# A minibinder against formylmethanofuran dehydrogenase subunit G

The surface this binder covers is a patch of short helices and cysteine-rich loops on subunit G of tungsten-containing formylmethanofuran dehydrogenase 2, from Euryarchaeota.

Target sequence: MVKIVIHEERCHGCGNCVIACPVNACNSPNVWGGKGPEDGEDVVIKVVNGTVSVINEDLCEACMTCELACPVDAIEIKT

Starting binder, 74 residues: GWRIIAYIQYVAIDKDGKREYYDYDFDVTGDSIIDAFRNFARAMKEEQRDDIESIPELGDTIEENSNIKILEEN

Here is the predicted structure of the unmutated complex.
């Protein structure tokens, strides 16, 4: 069971964490095309209005790629 | 193994609405698909670290010309 913590005050909305997530890449064709996930897709995280938001926390597999990708340390995965 | 080849274009929009584009090429490998994604994540952070500190406050992310290819290689 994982908990995704977003430090919104740090996030600039670059999307690195979204494209670095293998669950997002597996479930969303737009992530593979370099775009972001569309509404309604089964993704873990998504940029919404300039800030990353948790969409489906239960889909997170704790791979930690989002933490590794974030240049401003705005996302943390707690297990 | 696995290989991720990506061209990523970021956009920054300043307070006047002017767009600046930053583009990066990535080519990483890993023993597993997860290792490849971890190496990809590290590469993105490292390449963008100096540029991210200078990018203005905006919510746009990856733009129209970006593409990511994930390949299984033997």
């Amino acid at each position: 069971m994982v908990k995704i913590v977003i430090h919104e005050e740090r996030c600039h909305g670059c999307g690195n964490c979204v494209i670095a997530c293998p669950v997002n890449a597996c479930n969303s064709p737009n992530v593979w095309g370099g775009k972001g996930p569309e509404d309604g897709e089964d993704v873990v995280i998504k940029v919404v209005n300039g800030t990353v938001s948790v969409i489906n926390e239960d889909l997170c597999e704790a791979c930690m790629t989002c933490e590794l990708a974030c240049p401003v340390d705005a996302i943390e995965i707690k297990t | 193994g696995w290989r991720i080849i990506a061209y990523i274009q970021y956009v920054a929009i300043d307070k006047d609405g002017k767009r600046e584009y930053y583009d990066y090429d990535f080519d990483v490998t890993g023993d597993s698909i997860i290792d490849a994604f971890r190496n990809f994540a590290r590469a993105m952070k490292e390449e963008q670290r100096d540029d991210i500190e200078s990018i203005p406050e905006l919510g746009d992310t990856i733009e129209e010309n970006s593409n990511i290819k994930i390949l299984e290689e033997n």

Every structure and binding effect here comes from computation, and none has been observed in an experiment. Each candidate makes a pair of substitutions in the best design so far and is compared with that design.

## The helix and the strands beside it

On the binder's helix, Phe37 rests against target Ala20, Pro22 and Ala25, and Met44 against target Asn16, Ile19 and Ala20. How does F37Y/M44Y look for binding? Very poor: predicted binding deteriorates sharply. No reliable bound arrangement emerges, so we can only suspect that this largely nonpolar patch cannot accommodate the added bulk or hydroxyl groups.

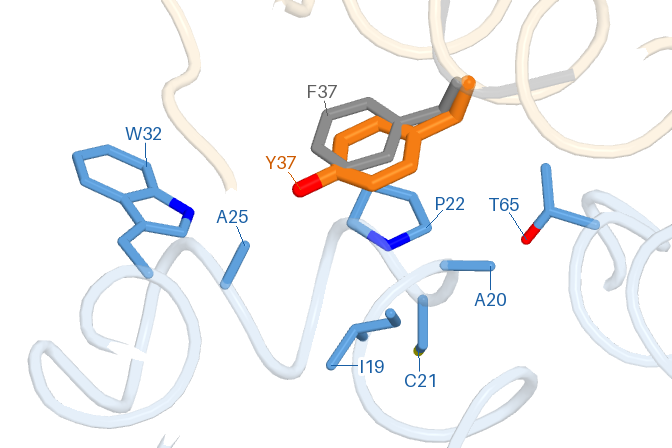
F37Y, with the old side chain gray, the new one orange and target residues, including Ala20, Pro22 and Ala25, blue. The close-ups each come from a single predicted structure, whose polar contacts are dashed; only those that persist from model to model count as bonds in the text.

Binder Ile8, on the first strand, grazes target Ile19, which binder Met44 also covers. If we introduce I8M/M44T, should we expect improvement? No, expect a decline. Met8 settles against Ile19, but Thr44 only brushes target Asn16 and Ala69. Threonine is probably too short to fill methionine's place.

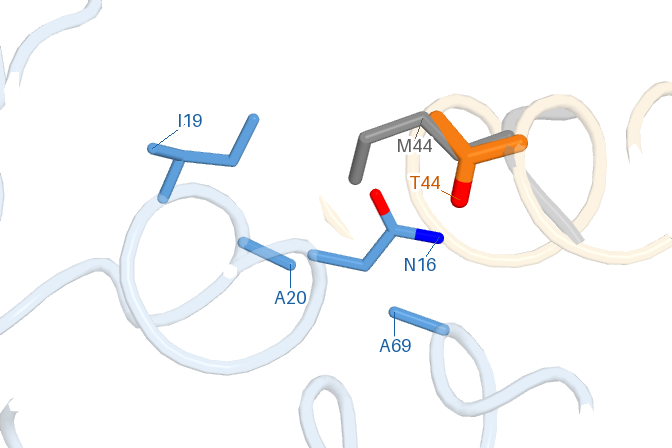
M44T beside target Asn16, Ile19, Ala20 and Ala69.

Binder Leu58, in a loop, just reaches target His12, while binder Ile70, on the third strand, lies against target Trp32. Would L58Q/I70H make binding worse or better? Neither, by prediction. Gln58 has no lasting partner and His70 only skims Trp32. The binder shifts and brings its Leu71 onto that tryptophan, which may compensate.

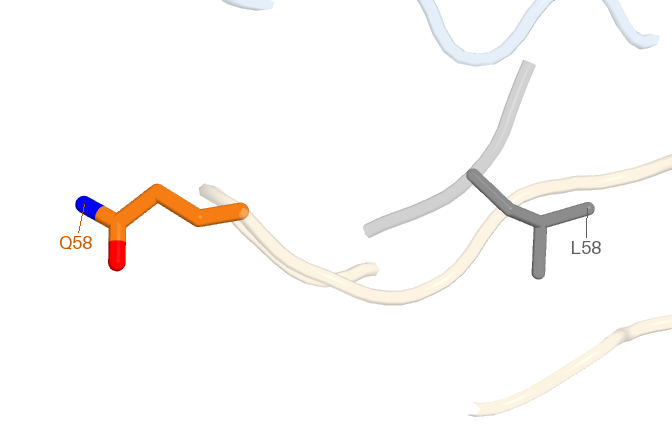
L58Q, with the old binder superimposed on the new pose and no target residue near enough to draw.

Binder Tyr10, on the first strand, and Gln48, on the helix, both hydrogen-bond to target Asn16. True or false: Y10H/Q48T changes binding very little? False; predicted binding improves, and both substitutions are carried forward. The smaller residues keep those bonds, and His10 lies against target Cys14. Binder Arg49 also meets target Pro71, and binder Ser66 pairs backbones with target Gly34. Shorter side chains may let the surfaces sit closer, though neither can take the credit alone.

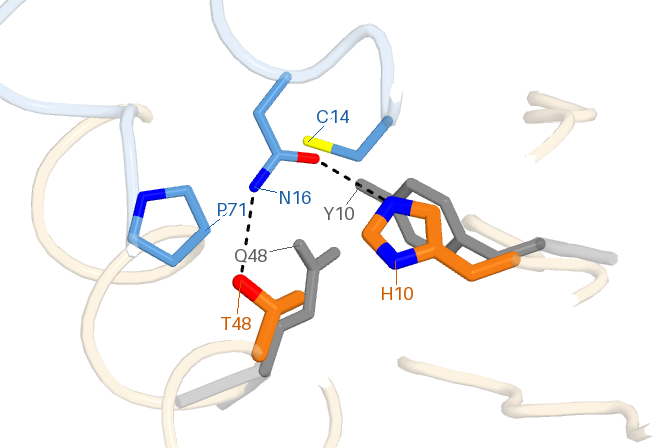
Y10H/Q48T with target Cys14, Asn16 and Pro71.

Binder His10 now holds target Cys14 and Asn16, while helix residue Lys45 crosses target Leu68, Ala69 and Cys70 to form a salt bridge with Asp73. How does H10W/K45R look? Poor; modelled binding deteriorates. Arg45 keeps the bridge and adds hydrogen bonds to the target backbone at Glu67 and Cys70. Trp10, however, loses Asn16, and binder Ser66 loses its backbone bond, which may outweigh those gains.

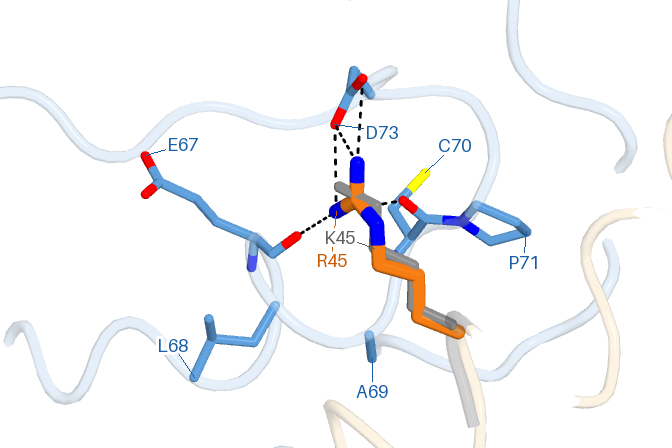
K45R along target Glu67 to Pro71 and Asp73.

Binder Phe37 touches target Ala20, Pro22, Ala25 and Trp32, and Glu53, farther along the helix, grazes target Pro71. Should we expect F37W/E53D to help? No, a decline is predicted. Trp37 hydrogen-bonds to the Ala20 backbone and reaches target Thr65 but leaves Ala25, while Asp53 has no steady partner. Binder Arg49 and Ile68 lose packing too, suggesting that the larger ring disturbs the fit.

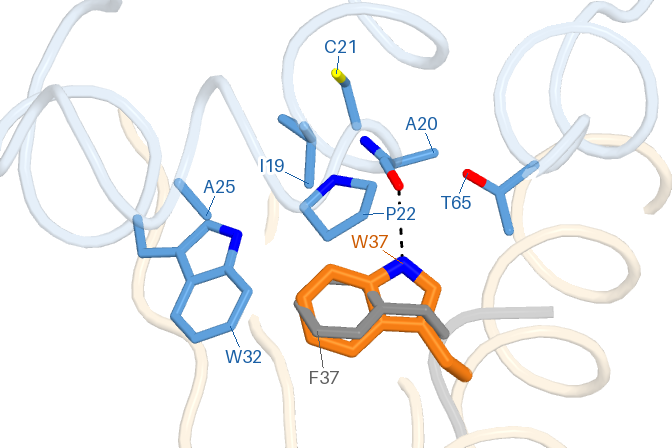
F37W among target Ala20, Pro22, Ala25, Trp32 and Thr65.

On the third strand, binder Ile62 pairs backbones with target His12 and touches Cys14; binder Met44 still covers target Asn16, Ile19 and Ala20. Hypothetically, is M44S/I62L worse or better? Worse, in the model. Ser44 retains only Asn16, and Leu62 moves to target Ile19, Lys35 and Gly36. The lost nonpolar cover and the lost backbone pairing are both plausible costs.

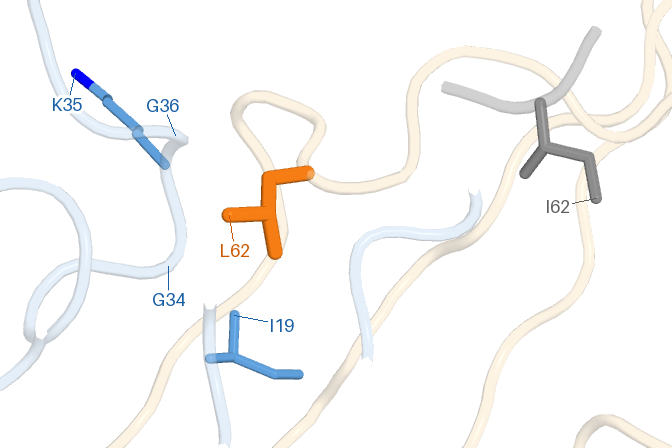
I62L near target Ile19, Gly34, Lys35 and Gly36, with the old binder overlaid on the new pose.

## Around target Leu68, Gly15 and Ile19

The binder's helix places Arg42 against target Leu68, and its third strand places Glu64 against target Cys14 and Gly15. True or false: R42P/E64Q makes little difference? False; computed binding improves, and this becomes the best design so far. Gln64 hydrogen-bonds to the Cys14 backbone and lies against target Gly15 and Ile19. Its amide can donate a hydrogen bond where glutamate's carboxylate cannot, which may explain the gain. Pro42 still touches Leu68, although proline usually strains a helix.

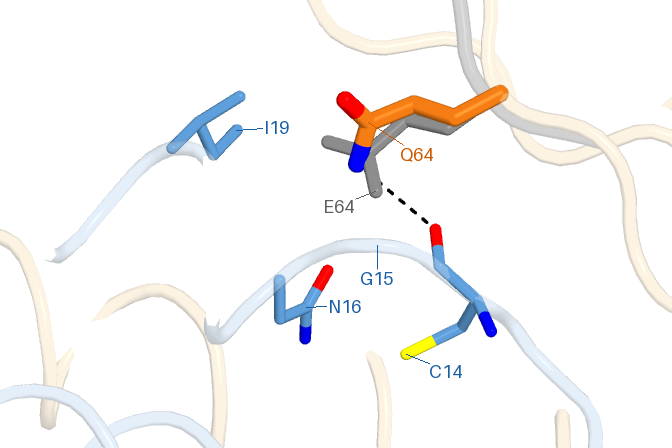
E64Q beside target Cys14, Gly15, Asn16 and Ile19.

Binder Ile8 now sits against target Ile19, and Arg38, on the helix, hydrogen-bonds to the backbone of target Cys63. How does I8V/R38K look? Promising: predicted binding improves, and both substitutions stay. Val8 and Lys38 make only glancing contacts, so their own interactions do not explain it. The benefit may be indirect, as binder Gln64 gains a bond to the target's Gly15 backbone and binder Ile68 regains packing against target Trp32.

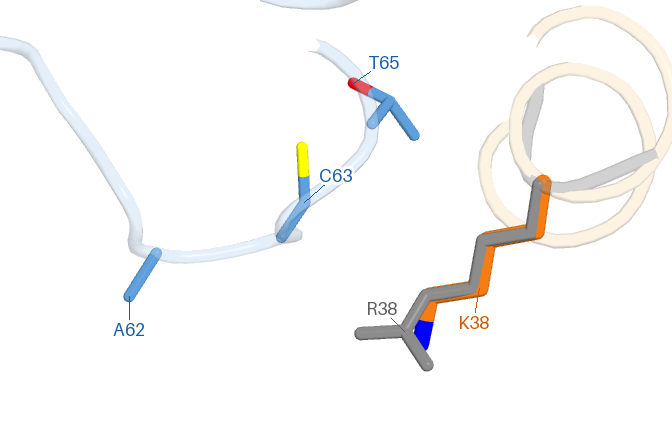
R38K near target Ala62, Cys63 and Thr65.

Binder Val8 skims target Ile19, and His10 engages target Cys14 and Asn16. If we introduce V8M/H10N, should the binder improve? No, expect it to decline. Met8 makes only light contact, Asn10 loses the hydrogen bond to Asn16, and binder Ile68 loses its backbone bond to target Trp32. As with tryptophan at position 10, letting go of Asn16 is a likely cost.

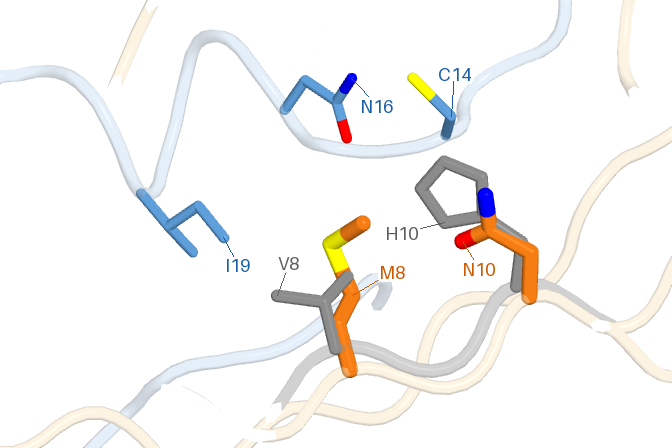
V8M/H10N with target Cys14, Asn16 and Ile19.

Binder Ile62 holds target His12 and Cys14, while Ser66, on the same strand, brushes target Ile19, Gly33 and Gly34. Would I62H/S66L be worse or better? Much worse, by prediction. Leu66 meets Ile19 and pairs backbones with Gly34, but His62 finds no stable partner. Binder Gln64 and Ile68 each lose a hydrogen bond, so the strand probably sits less securely.

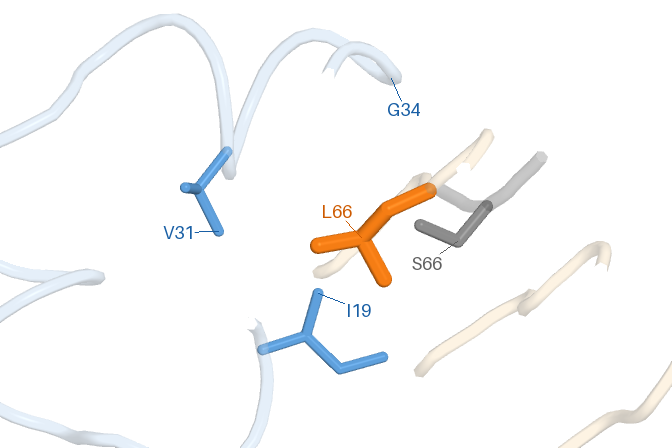
S66L beside target Ile19, Val31 and Gly34.

## The middle of the helix

Binder Lys45 runs along target Leu68 to Pro71 and pairs with Asp73; binder Glu53 just reaches Pro71. True or false: K45V/E53M hardly changes binding? False; predicted binding deteriorates greatly. Val45 keeps only target Ala69 and Cys70, and Met53 merely grazes target Pro71 and Val72. Valine has neither lysine's reach nor its charge, which plausibly accounts for much of the loss.

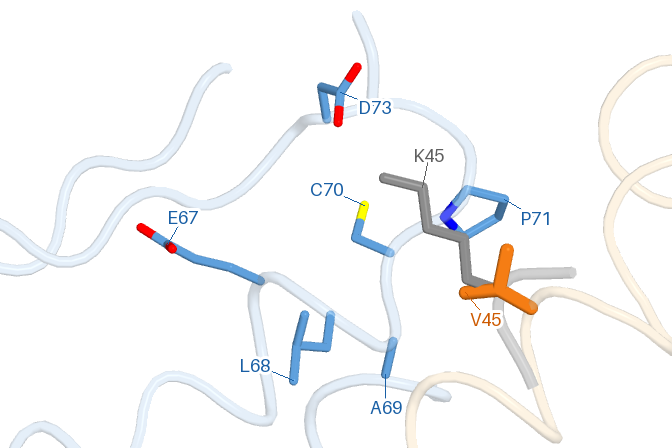
K45V facing target Leu68, Ala69, Cys70, Pro71 and Asp73.

Take the same lysine, with its salt bridge, and third-strand Asn65, which skims target Gly34. How does K45S/N65E look? Poor; computed binding weakens. Ser45 touches target Ala69 and hydrogen-bonds to the Leu68 backbone, but the bridge is gone, and Glu65 remains peripheral. New contacts from binder Thr48 and Arg49 to target Pro71 may cushion the loss.

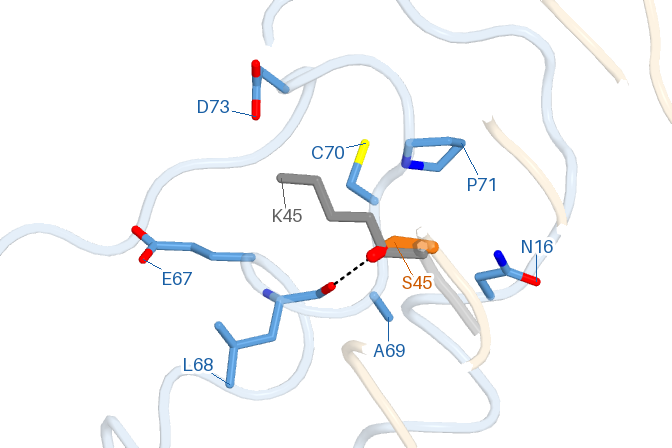
K45S with target residues including Leu68, Ala69 and Asp73.

Binder Phe40 leans from the helix onto target Ile19, and Asp60, in a binder loop, grazes target His12. Should we expect improvement from F40S/D60H? No, expect a steep decline. His60 stays as marginal as the aspartate, while Ser40 makes no lasting contact. Removing the ring from Ile19 seems the likelier cause.

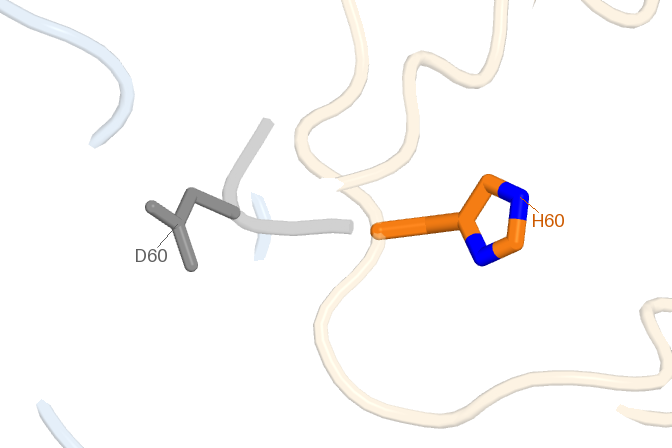
D60H, with the old binder superimposed on the new pose and no target residue close enough to show.

Binder Phe40 covers target Ile19, and Lys45 reaches across target Leu68 to Asp73. Hypothetically, would F40Y/K45Y make binding worse or better? Far worse, in the model. Tyr40 still meets Ile19, and Tyr45 covers target Ala69 to Pro71 but gives up Leu68 and the salt bridge. Binder Ile68 also releases target Trp32. The missing charge probably contributes, though the hydroxyl at position 40 may too.

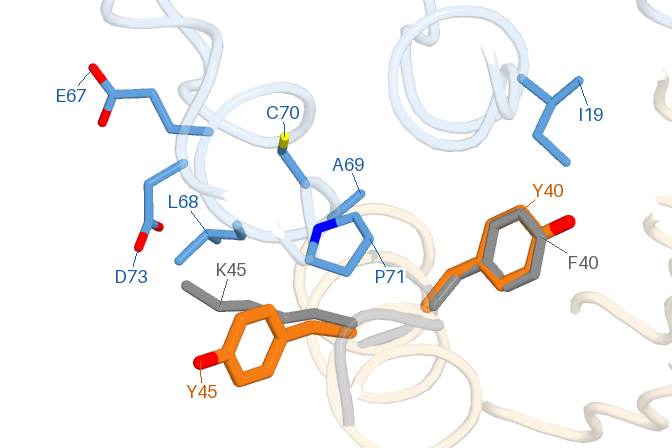
F40Y/K45Y with target Ile19, Glu67 to Pro71 and Asp73.

## Along the third strand

Binder Gln64 hydrogen-bonds to the target backbone at Cys14 and Gly15, and binder Ile70 rests on target Trp32. True or false: Q64P/I70T changes little? False; predicted binding falls sharply. Pro64 touches target Gly15 and Val47 but has no hydrogen-bond donor. Thr70 scarcely reaches Trp32, and binder Ile68 loses its backbone bond there, suggesting a strand loosened in both places.

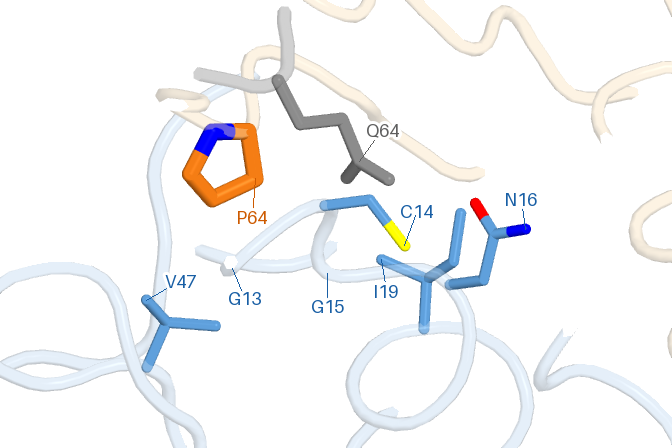
Q64P near target Cys14, Gly15, Ile19 and Val47.

Binder Phe37 sits on target Ala20 and Pro22, while Gln64 holds the target's Cys14, Gly15 and Ile19. How does F37I/Q64D look? Poor; modelled binding deteriorates. Ile37 contacts target Trp32 and Thr65 instead, and Asp64 only brushes the surface. The branched side chain probably cannot stand in for the ring, and the short carboxylate lacks the amide's donor.

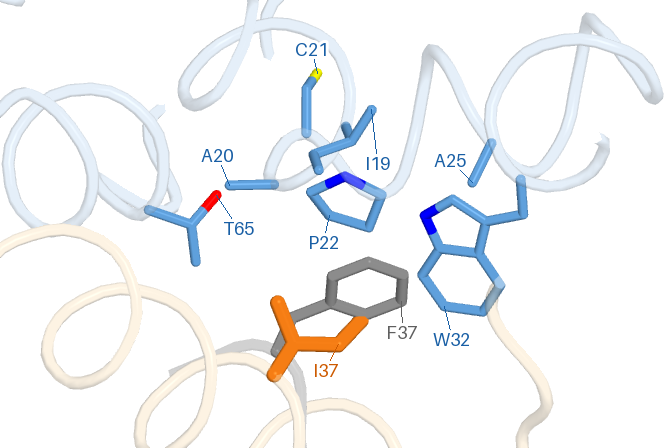
F37I among target Ala20, Pro22, Trp32 and Thr65.

Binder Tyr22, on the second strand, has no regular contact with the target, whereas Gln64 bonds to target Cys14 and Gly15. If we introduce Y22F/Q64E, should we expect improvement? No, expect a decline. Phe22 stays uninvolved, and Glu64 trades those bonds for one to the backbone of target Asn16. This points again to a preference for the amide, although an indirect effect of Y22F remains possible.

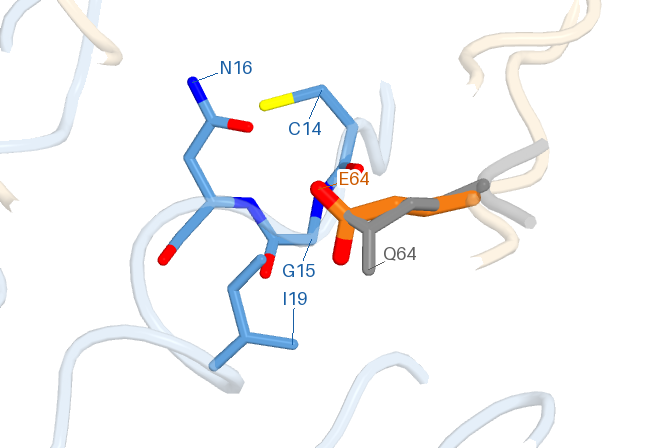
Q64E beside target Cys14, Gly15, Asn16 and Ile19.

## The whole interface

The best design overall carries I8V/Y10H/R38K/R42P/Q48T/E64Q. It is predicted to bind far better than the start, and its interface is modelled with confidence.

Its sequence: GWRIIAYVQHVAIDKDGKREYYDYDFDVTGDSIIDAFKNFAPAMKEETRDDIESIPELGDTIEQNSNIKILEEN

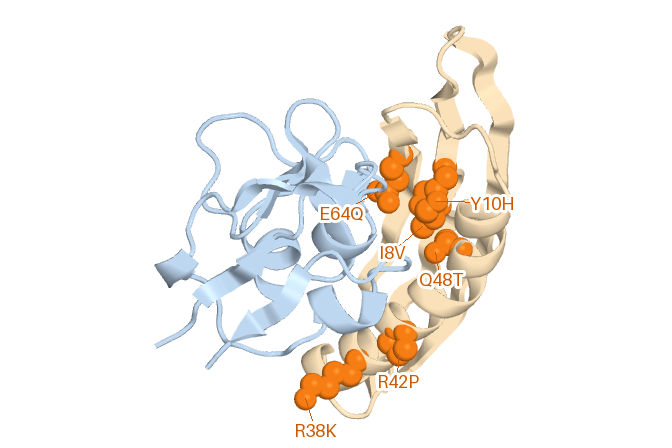
The final complex, with the target pale blue, the binder pale orange and side chains that differ from the start as orange spheres.

What does this target want from a binder? Because the substitutions come in pairs, each preference is an inference. On the helix, the predictions favor nonpolar side chains of the right size: binder Ile34, Phe37, Phe40 and Met44 over target Ile19, Ala20 and Pro22, with the small Ala41 against target Thr65, Leu68 and Ala69. On the third strand, they favor binder Ile62 against target His12 and binder Ile68 and Ile70 against target Trp32, with backbone pairing at both sites.

Around that core, they favor compact hydrogen-bonding residues, His10 and Thr48, for target Asn16; a neutral amide, Gln64, for the target backbone at Cys14 and Gly15; and a long, positive Lys45 for target Asp73. They disfavor candidates that shorten binder Phe40 or Met44, reshape Phe37, remove the charge at position 45, lose the bond from position 10 to target Asn16, or put an acid or proline at position 64.